Biochemist: The target is the DUF222 domain-containing protein from Mycobacterium marseillense.
Target sequence: MSTTAQKPEPIGVDDDLGQLDEQVAALKALARLDDVPEGRAYDFGIRWGAALAGRFRRLVHYSCLGVLGEADGRRFQSLCDDLRSVSELIERFDLARPRFTDTPSHPTLR
Starting antibody, heavy and light variable domains, each chain numbered sequentially: VH: EVQLQESGPSLVKPSQTLSLTCSVTGDFVFYRRSSWIRKFPGNKLEYMGYIGIDGSTYYHPSLKSRISITRDTSKNQYYLQLNSVTTEDTATYYCARHRKGYWGQGTSVTVSS VL: DIVLTQSPATLSVTPGDSVSLSCRASQSVGRLLHWYQQKSHESPRLLIKYASESVSGIPSRFSGSGSGTDFTLSINSVETEDFGMYFCQQSQQEIYTFGGGTKLEIK
Every effect we discuss is what a structure prediction model expects, not a measurement, and real binding may differ.

Biochemist: The first step combines heavy-chain p.Phe30Asn, p.Tyr31Arg and p.Arg99Lys with light-chain p.Tyr96Gly. Phe30 lies against target Tyr42, Tyr31 against Glu38, Gly39 and Tyr42; Arg99 forms a salt bridge with Glu91, and light-chain Tyr96 hydrogen-bonds to Glu91. Does this variant lose predicted affinity for the target?

Structural biologist: Yes, affinity is predicted to be lost, so the starting design stays the working design. Asn30 and Arg31 still reach Tyr42 and Glu38, and Lys99 keeps the salt bridge, but Gly96 has no steady contact. Losing that side chain may contribute, though four edits came together.

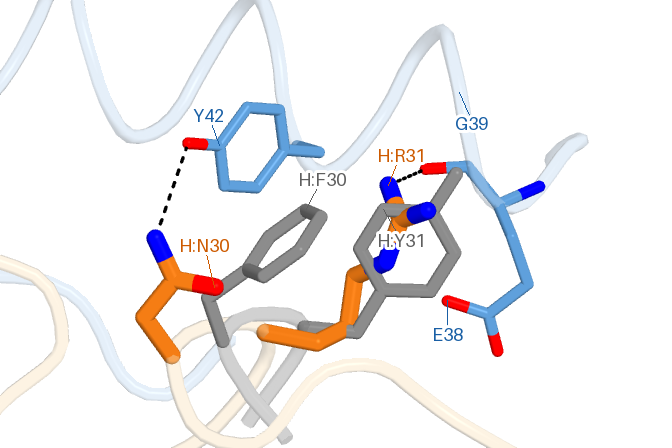
Heavy-chain p.Tyr31Arg and p.Phe30Asn near target Glu38, Gly39 and Tyr42, with old side chains gray, new ones orange and target residues blue. Only one of the repeated predictions is pictured each time, with dashes for its possible hydrogen bonds; the text goes by what most predictions agree on, which may be fewer bonds.

Biochemist: Next is heavy-chain p.Ser34Trp alone. Ser34 sits in CDR-H1 without a steady target contact. After this edit, is predicted binding going down?

Structural biologist: Yes, it goes down, and by a large margin; Ser34 stays. The model finds no bound arrangement it trusts, so there are no new contacts to read. A bulky aromatic in place of a small side chain may disturb the loop.

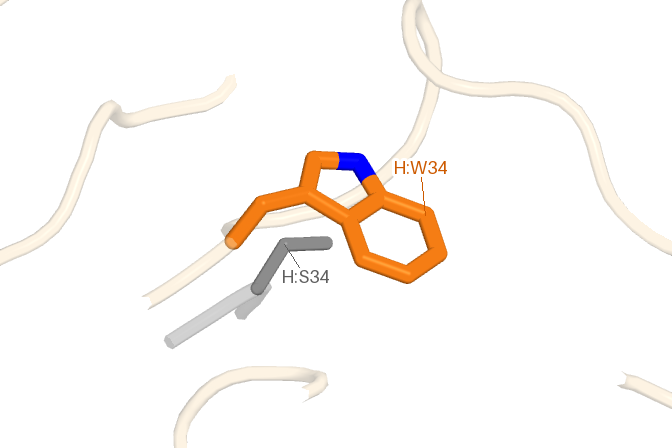
Heavy-chain p.Ser34Trp, with no target residue close enough to be drawn.

Biochemist: This step pairs heavy-chain p.Arg32Lys with light-chain p.Gln93Asp. Arg32 makes a salt bridge with target Glu38; Gln93, in CDR-L3, only grazes Arg97. Is the pair bad news for predicted binding?

Structural biologist: No, good news: binding is predicted to rise, and both edits enter the working design. Lys32 keeps the salt bridge with Glu38, and Asp93 still only grazes Arg97. Heavy-chain Lys100 also gains a salt bridge with target Asp94, which may help, but the pair can't be separated.

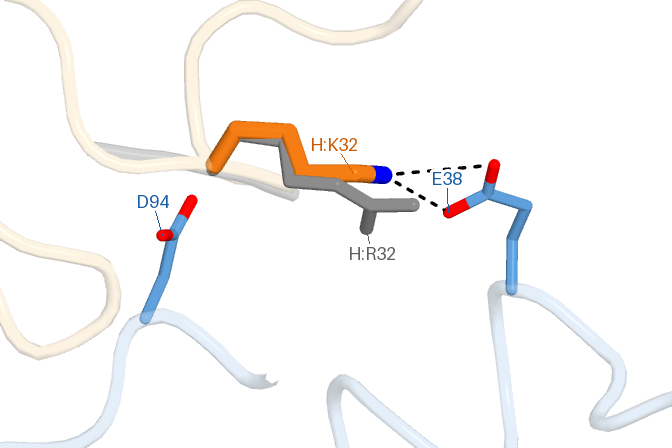
Heavy-chain p.Arg32Lys near target Glu38 and Asp94.

Biochemist: Now heavy-chain p.Asp54Asn, in CDR-H2. Asp54 has only loose contact with target Ile46, Gly49 and Ala96. Does the edit reduce the binder's predicted affinity?

Structural biologist: Yes, it reduces it sharply, so Asp54 is kept. Asn54 has the same loose neighbors, but Ile53 beside it loses Tyr42 and Asp94 and touches Gly45 instead. That shift may matter, yet the contacts don't fully explain so large a drop.

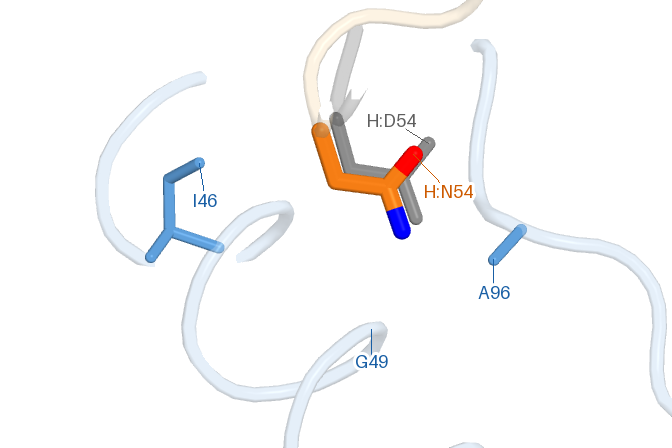
Heavy-chain p.Asp54Asn near target Ile46, Gly49 and Ala96.

Biochemist: Back to CDR-H1 with heavy-chain p.Phe30Thr. Phe30 rests on target Tyr42. Does the edit make the binder bind better, by prediction?

Structural biologist: No, predicted binding stays about the same, and the edit isn't carried forward. Thr30 still touches Tyr42, so a smaller side chain seems sufficient there.

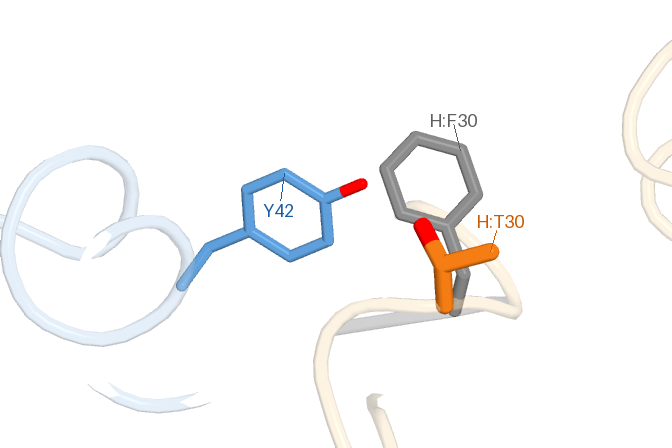
Heavy-chain p.Phe30Thr near target Tyr42.

Biochemist: Four edits come next: heavy-chain p.Asp54Asn again, heavy-chain p.Tyr58Glu, light-chain p.Leu32Met and light-chain p.Ile95Thr. Asp54 still has its loose contacts, Tyr58 only brushes target His106, Leu32 lies against Glu88, and Ile95 has no steady contact. Does this variant lose predicted affinity?

Structural biologist: No, it is predicted to gain affinity, and all four edits join the working design. Glu58 forms a salt bridge with target Arg99 and lies against Arg97, while Met32 covers Glu91 as well as Glu88. Asn54 remains loosely placed and Thr95 has no steady contact. An acid facing two arginines is a likely contributor, but no edit is isolated.

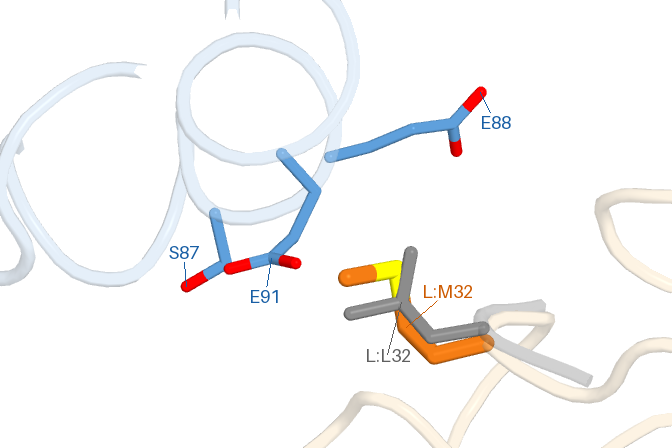
Light-chain p.Leu32Met near target Ser87, Glu88 and Glu91.

Biochemist: Two light-chain edits now, p.Tyr50Leu and p.Tyr96Arg. Tyr50 touches target Glu88 and Arg92 and hydrogen-bonds to the backbone of Arg92. Tyr96 lies against Glu91 and hydrogen-bonds to Glu91 and Arg97. With both changed, does predicted binding go down?

Structural biologist: Yes, it goes down, and both tyrosines stay. Leu50 touches Glu88, Glu91 and Arg92 but, being nonpolar, can't replace the side-chain hydrogen bond. Arg96 gains a salt bridge with Glu91 but sits near the like charge of Arg97. Either change could be to blame.

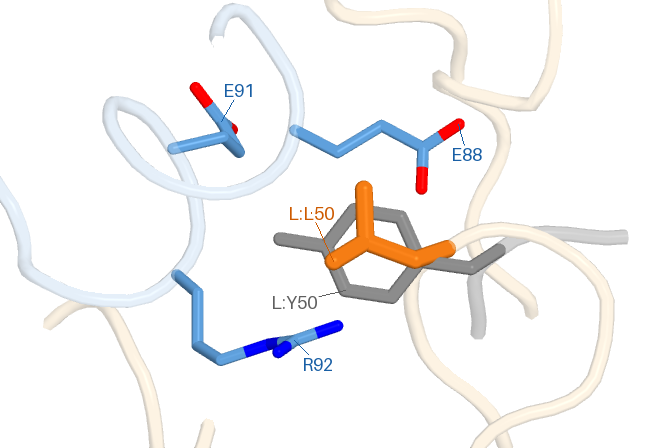
Light-chain p.Tyr50Leu near target Glu88, Glu91 and Arg92.

Biochemist: The following step is heavy-chain p.Ile53Arg. Ile53, in CDR-H2, lies against target Tyr42 and Asp94. Is that bad news for predicted binding?

Structural biologist: Yes, predicted binding suffers badly, so Ile53 remains. Arg53 touches Ala41 and Asp94 and hydrogen-bonds to the backbone of Phe93, but contact with Tyr42 is gone. Swapping a greasy side chain for a charged one probably costs more there than the new bond returns.

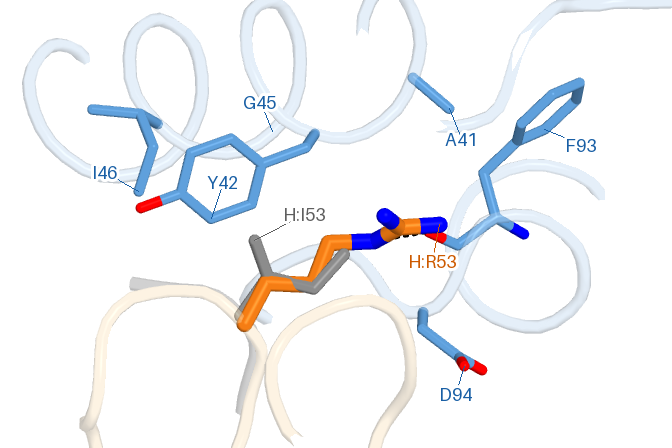
Heavy-chain p.Ile53Arg near target Ala41, Tyr42, Gly45, Ile46, Phe93 and Asp94.

Biochemist: All four edits here are heavy-chain: p.Phe30Asn, p.Gly52Ala, p.Asn54Asp and p.His98Gly. Phe30 rests on target Tyr42, Asn54 loosely meets Gly45, Ile46, Gly49 and Ala96, and neither Gly52 nor His98 has a steady contact. Does the set reduce predicted affinity?

Structural biologist: Yes, it reduces it strongly, and none is kept. Asn30 hydrogen-bonds to Tyr42 and Asp54 touches Ile46 and Gly49 more firmly. However, Lys100 loses its salt bridge with Asp94 and its hydrogen bond to the Arg92 backbone. Those losses may weigh most, but the responsible edit is unclear.

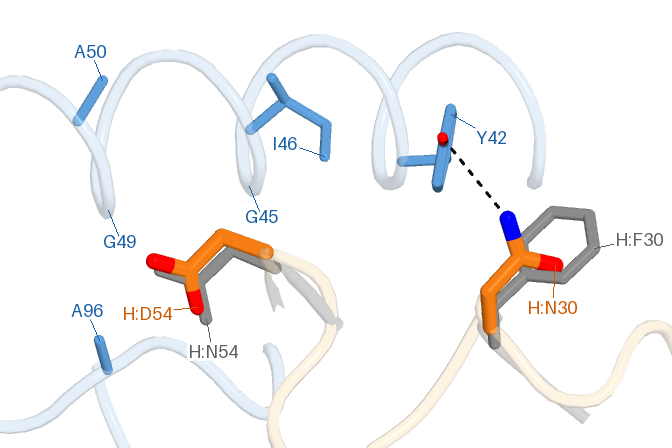
Heavy-chain p.Asn54Asp and p.Phe30Asn near target Tyr42, Gly45, Ile46, Gly49, Ala50 and Ala96.

Biochemist: Another heavy-chain set: p.Tyr31Val, p.Lys32Tyr, p.Asn54Ser and p.Arg99Phe. Tyr31 touches target Glu38 and Tyr42, Lys32 has its salt bridge with Glu38 and lies against Asp94, Asn54 is loosely placed, and Arg99 pairs with Glu91. Does the binder bind better, by prediction?

Structural biologist: No, it is predicted to bind far worse, and the working design is unchanged. No trustworthy bound arrangement emerges, so new contacts can't be described. Removing two positive charges that face target glutamates is a plausible cause, with the four edits unseparated.

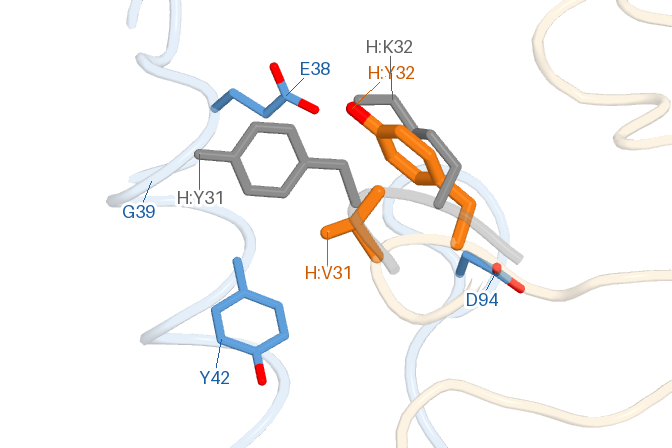
Heavy-chain p.Tyr31Val and p.Lys32Tyr near target Glu38, Gly39, Tyr42 and Asp94.

Biochemist: Next, light-chain p.Gln92Arg by itself. Gln92 uses its backbone to hydrogen-bond to target Arg97. Does the variant lose predicted affinity?

Structural biologist: Yes, a large loss is predicted, and Gln92 stays. Arg92 keeps the backbone bond, but heavy-chain Arg33 now sits near the like charge of target Arg97, and Glu58 no longer touches Arg97. Extra positive charge in this area may be unwelcome, though the contacts don't account for the full drop.

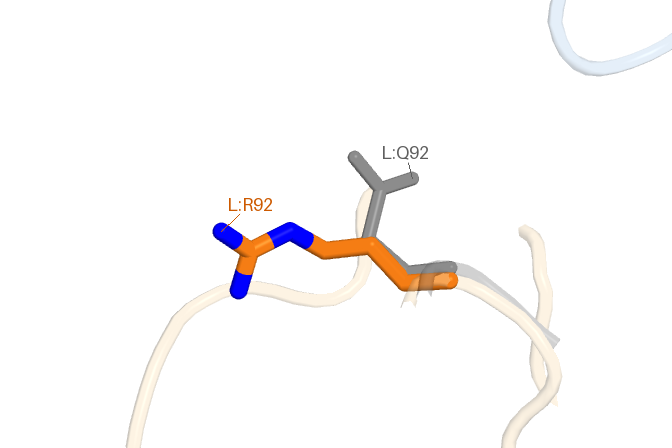
Light-chain p.Gln92Arg, with no target residue close enough to be drawn.

Biochemist: Then heavy-chain p.Arg33Trp. Arg33 forms a salt bridge with target Glu91, hydrogen-bonds to the Leu95 backbone, and meets Asp94 through both packing and a backbone hydrogen bond. After the edit, is predicted binding going down?

Structural biologist: Yes, far down, so Arg33 is retained. The model offers no reliable placement for Trp33. An uncharged tryptophan can't form the salt bridge with Glu91, which is a likely part of the loss.

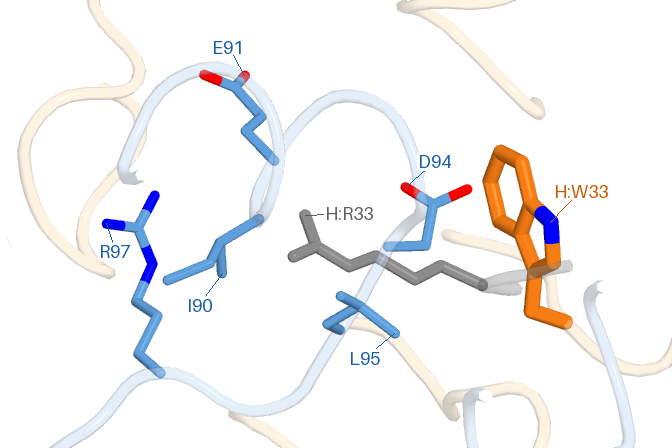
Heavy-chain p.Arg33Trp near target Ile90, Glu91, Asp94, Leu95 and Arg97.

Biochemist: This step joins heavy-chain p.Asn54Tyr and p.Arg99Met with light-chain p.Tyr50Arg and p.Glu53Leu. Asn54 is loosely placed; Arg99 pairs with target Glu91; Tyr50 touches Glu88 and Arg92 and hydrogen-bonds to the Arg92 backbone; Glu53 has a salt bridge with Arg92. Is this bad news for predicted binding?

Structural biologist: Yes, predicted binding suffers heavily, and none is carried forward. Again no dependable bound arrangement appears. Arg99 and Glu53 both lose the charge behind a salt bridge, which may explain much of it, but the edits can't be told apart.

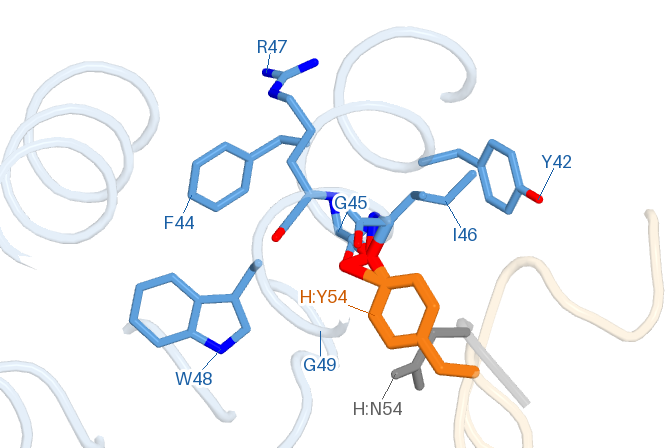
Heavy-chain p.Asn54Tyr near target Tyr42, Phe44, Gly45, Ile46, Arg47, Trp48 and Gly49.

Biochemist: Heavy-chain p.Ser56Glu is a single edit in CDR-H2, where Ser56 just grazes target Ala96. Does it reduce predicted affinity?

Structural biologist: No, it is predicted to raise it, and Glu56 enters the working design. Glu56 lies firmly against Ala96, and neighboring Asn54 now touches Ile46 and hydrogen-bonds to its backbone. The longer side chain probably helps by covering more of Ala96.

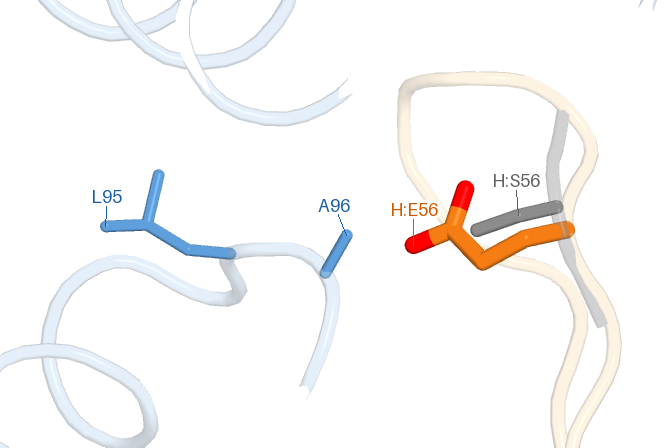
Heavy-chain p.Ser56Glu near target Leu95 and Ala96.

Biochemist: Now light-chain p.Met32Lys. Met32, in CDR-L1, lies against target Glu88 and Glu91. Does the edit improve predicted binding?

Structural biologist: No, it is predicted to bind worse, so Met32 stays. Lys32 hydrogen-bonds to Ser87 and touches Ser87 and Glu88, but loses Glu91. No salt bridge is modelled, so the added charge may not repay the lost greasy contact.

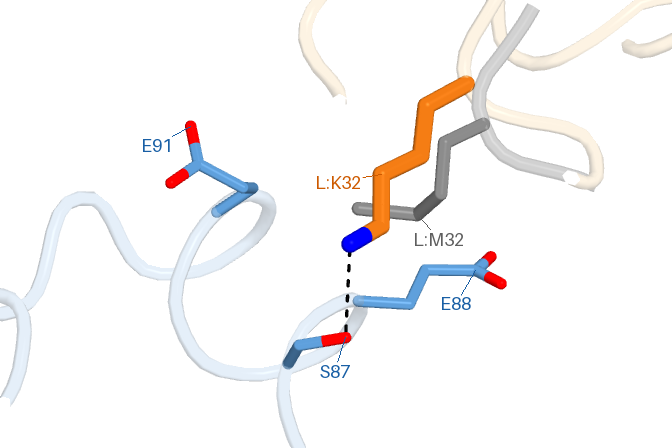
Light-chain p.Met32Lys near target Ser87, Glu88 and Glu91.

Biochemist: Here heavy-chain p.Tyr31Arg is paired with light-chain p.Met32Leu. Tyr31 touches target Glu38 and Tyr42; Met32 again covers Glu88 and Glu91. Does this variant lose predicted affinity?

Structural biologist: No, affinity is predicted to be about level, and neither edit is adopted. Arg31 touches only Tyr42, while Leu32 meets Ser87 and Glu88. Light-chain Ser91 gains contact with Glu91, which may offset some of the loss.

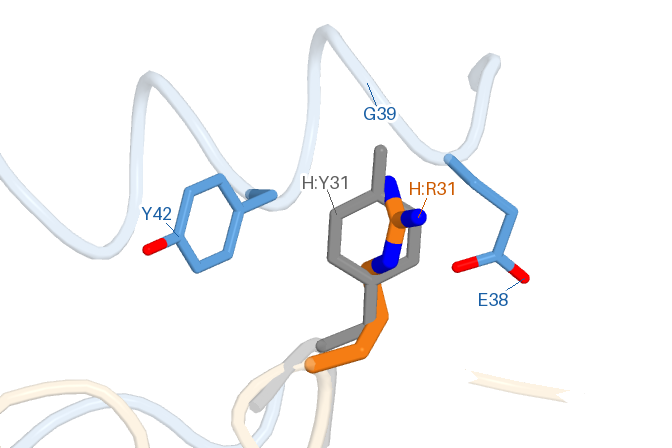
Heavy-chain p.Tyr31Arg near target Glu38, Gly39 and Tyr42.

Biochemist: Which design finishes as the overall best?

Structural biologist: The one reached with p.Ser56Glu, predicted to be far better than the start. It carries heavy-chain p.Arg32Lys, p.Asp54Asn, p.Ser56Glu and p.Tyr58Glu, and light-chain p.Leu32Met, p.Gln93Asp and p.Ile95Thr.
Final design: VH: EVQLQESGPSLVKPSQTLSLTCSVTGDFVFYKRSSWIRKFPGNKLEYMGYIGINGETEYHPSLKSRISITRDTSKNQYYLQLNSVTTEDTATYYCARHRKGYWGQGTSVTVSS VL: DIVLTQSPATLSVTPGDSVSLSCRASQSVGRMLHWYQQKSHESPRLLIKYASESVSGIPSRFSGSGSGTDFTLSINSVETEDFGMYFCQQSQDETYTFGGGTKLEIK

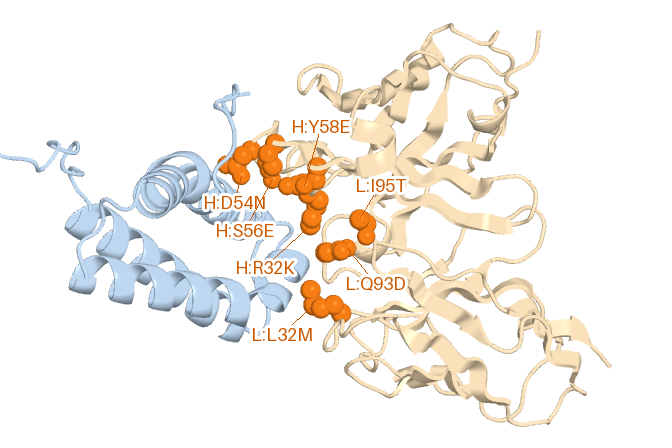
The whole final complex, with the target pale blue, the binder pale orange, and side chains that differ from the start as orange spheres.

Biochemist: So what does this target want from a binder?

Structural biologist: The predictions favor matching its charges. Heavy-chain Arg33 and Arg99 face target Glu91, and Lys32 faces Glu38; position 33 has the clearest support, since its single edit fails badly. Acids suit the target's arginines: heavy-chain Glu58 pairs with Arg99 and light-chain Glu53 with Arg92, though both were changed only alongside other edits.

Heavy-chain position 53 favors a greasy side chain against Tyr42, and light-chain position 32 favors methionine or leucine over lysine. Position 56 gains from a glutamate long enough to cover Ala96. Light-chain Tyr50 and Tyr96 look useful, but neither was tested alone.

Heavy-chain position 30 is tolerant, accepting threonine as well as phenylalanine. Position 54 depends on context: asparagine does badly alone, yet belongs to the best design. The predictions advise against tryptophan at heavy-chain positions 33 and 34, arginine at heavy-chain 53, and arginine at light-chain 92.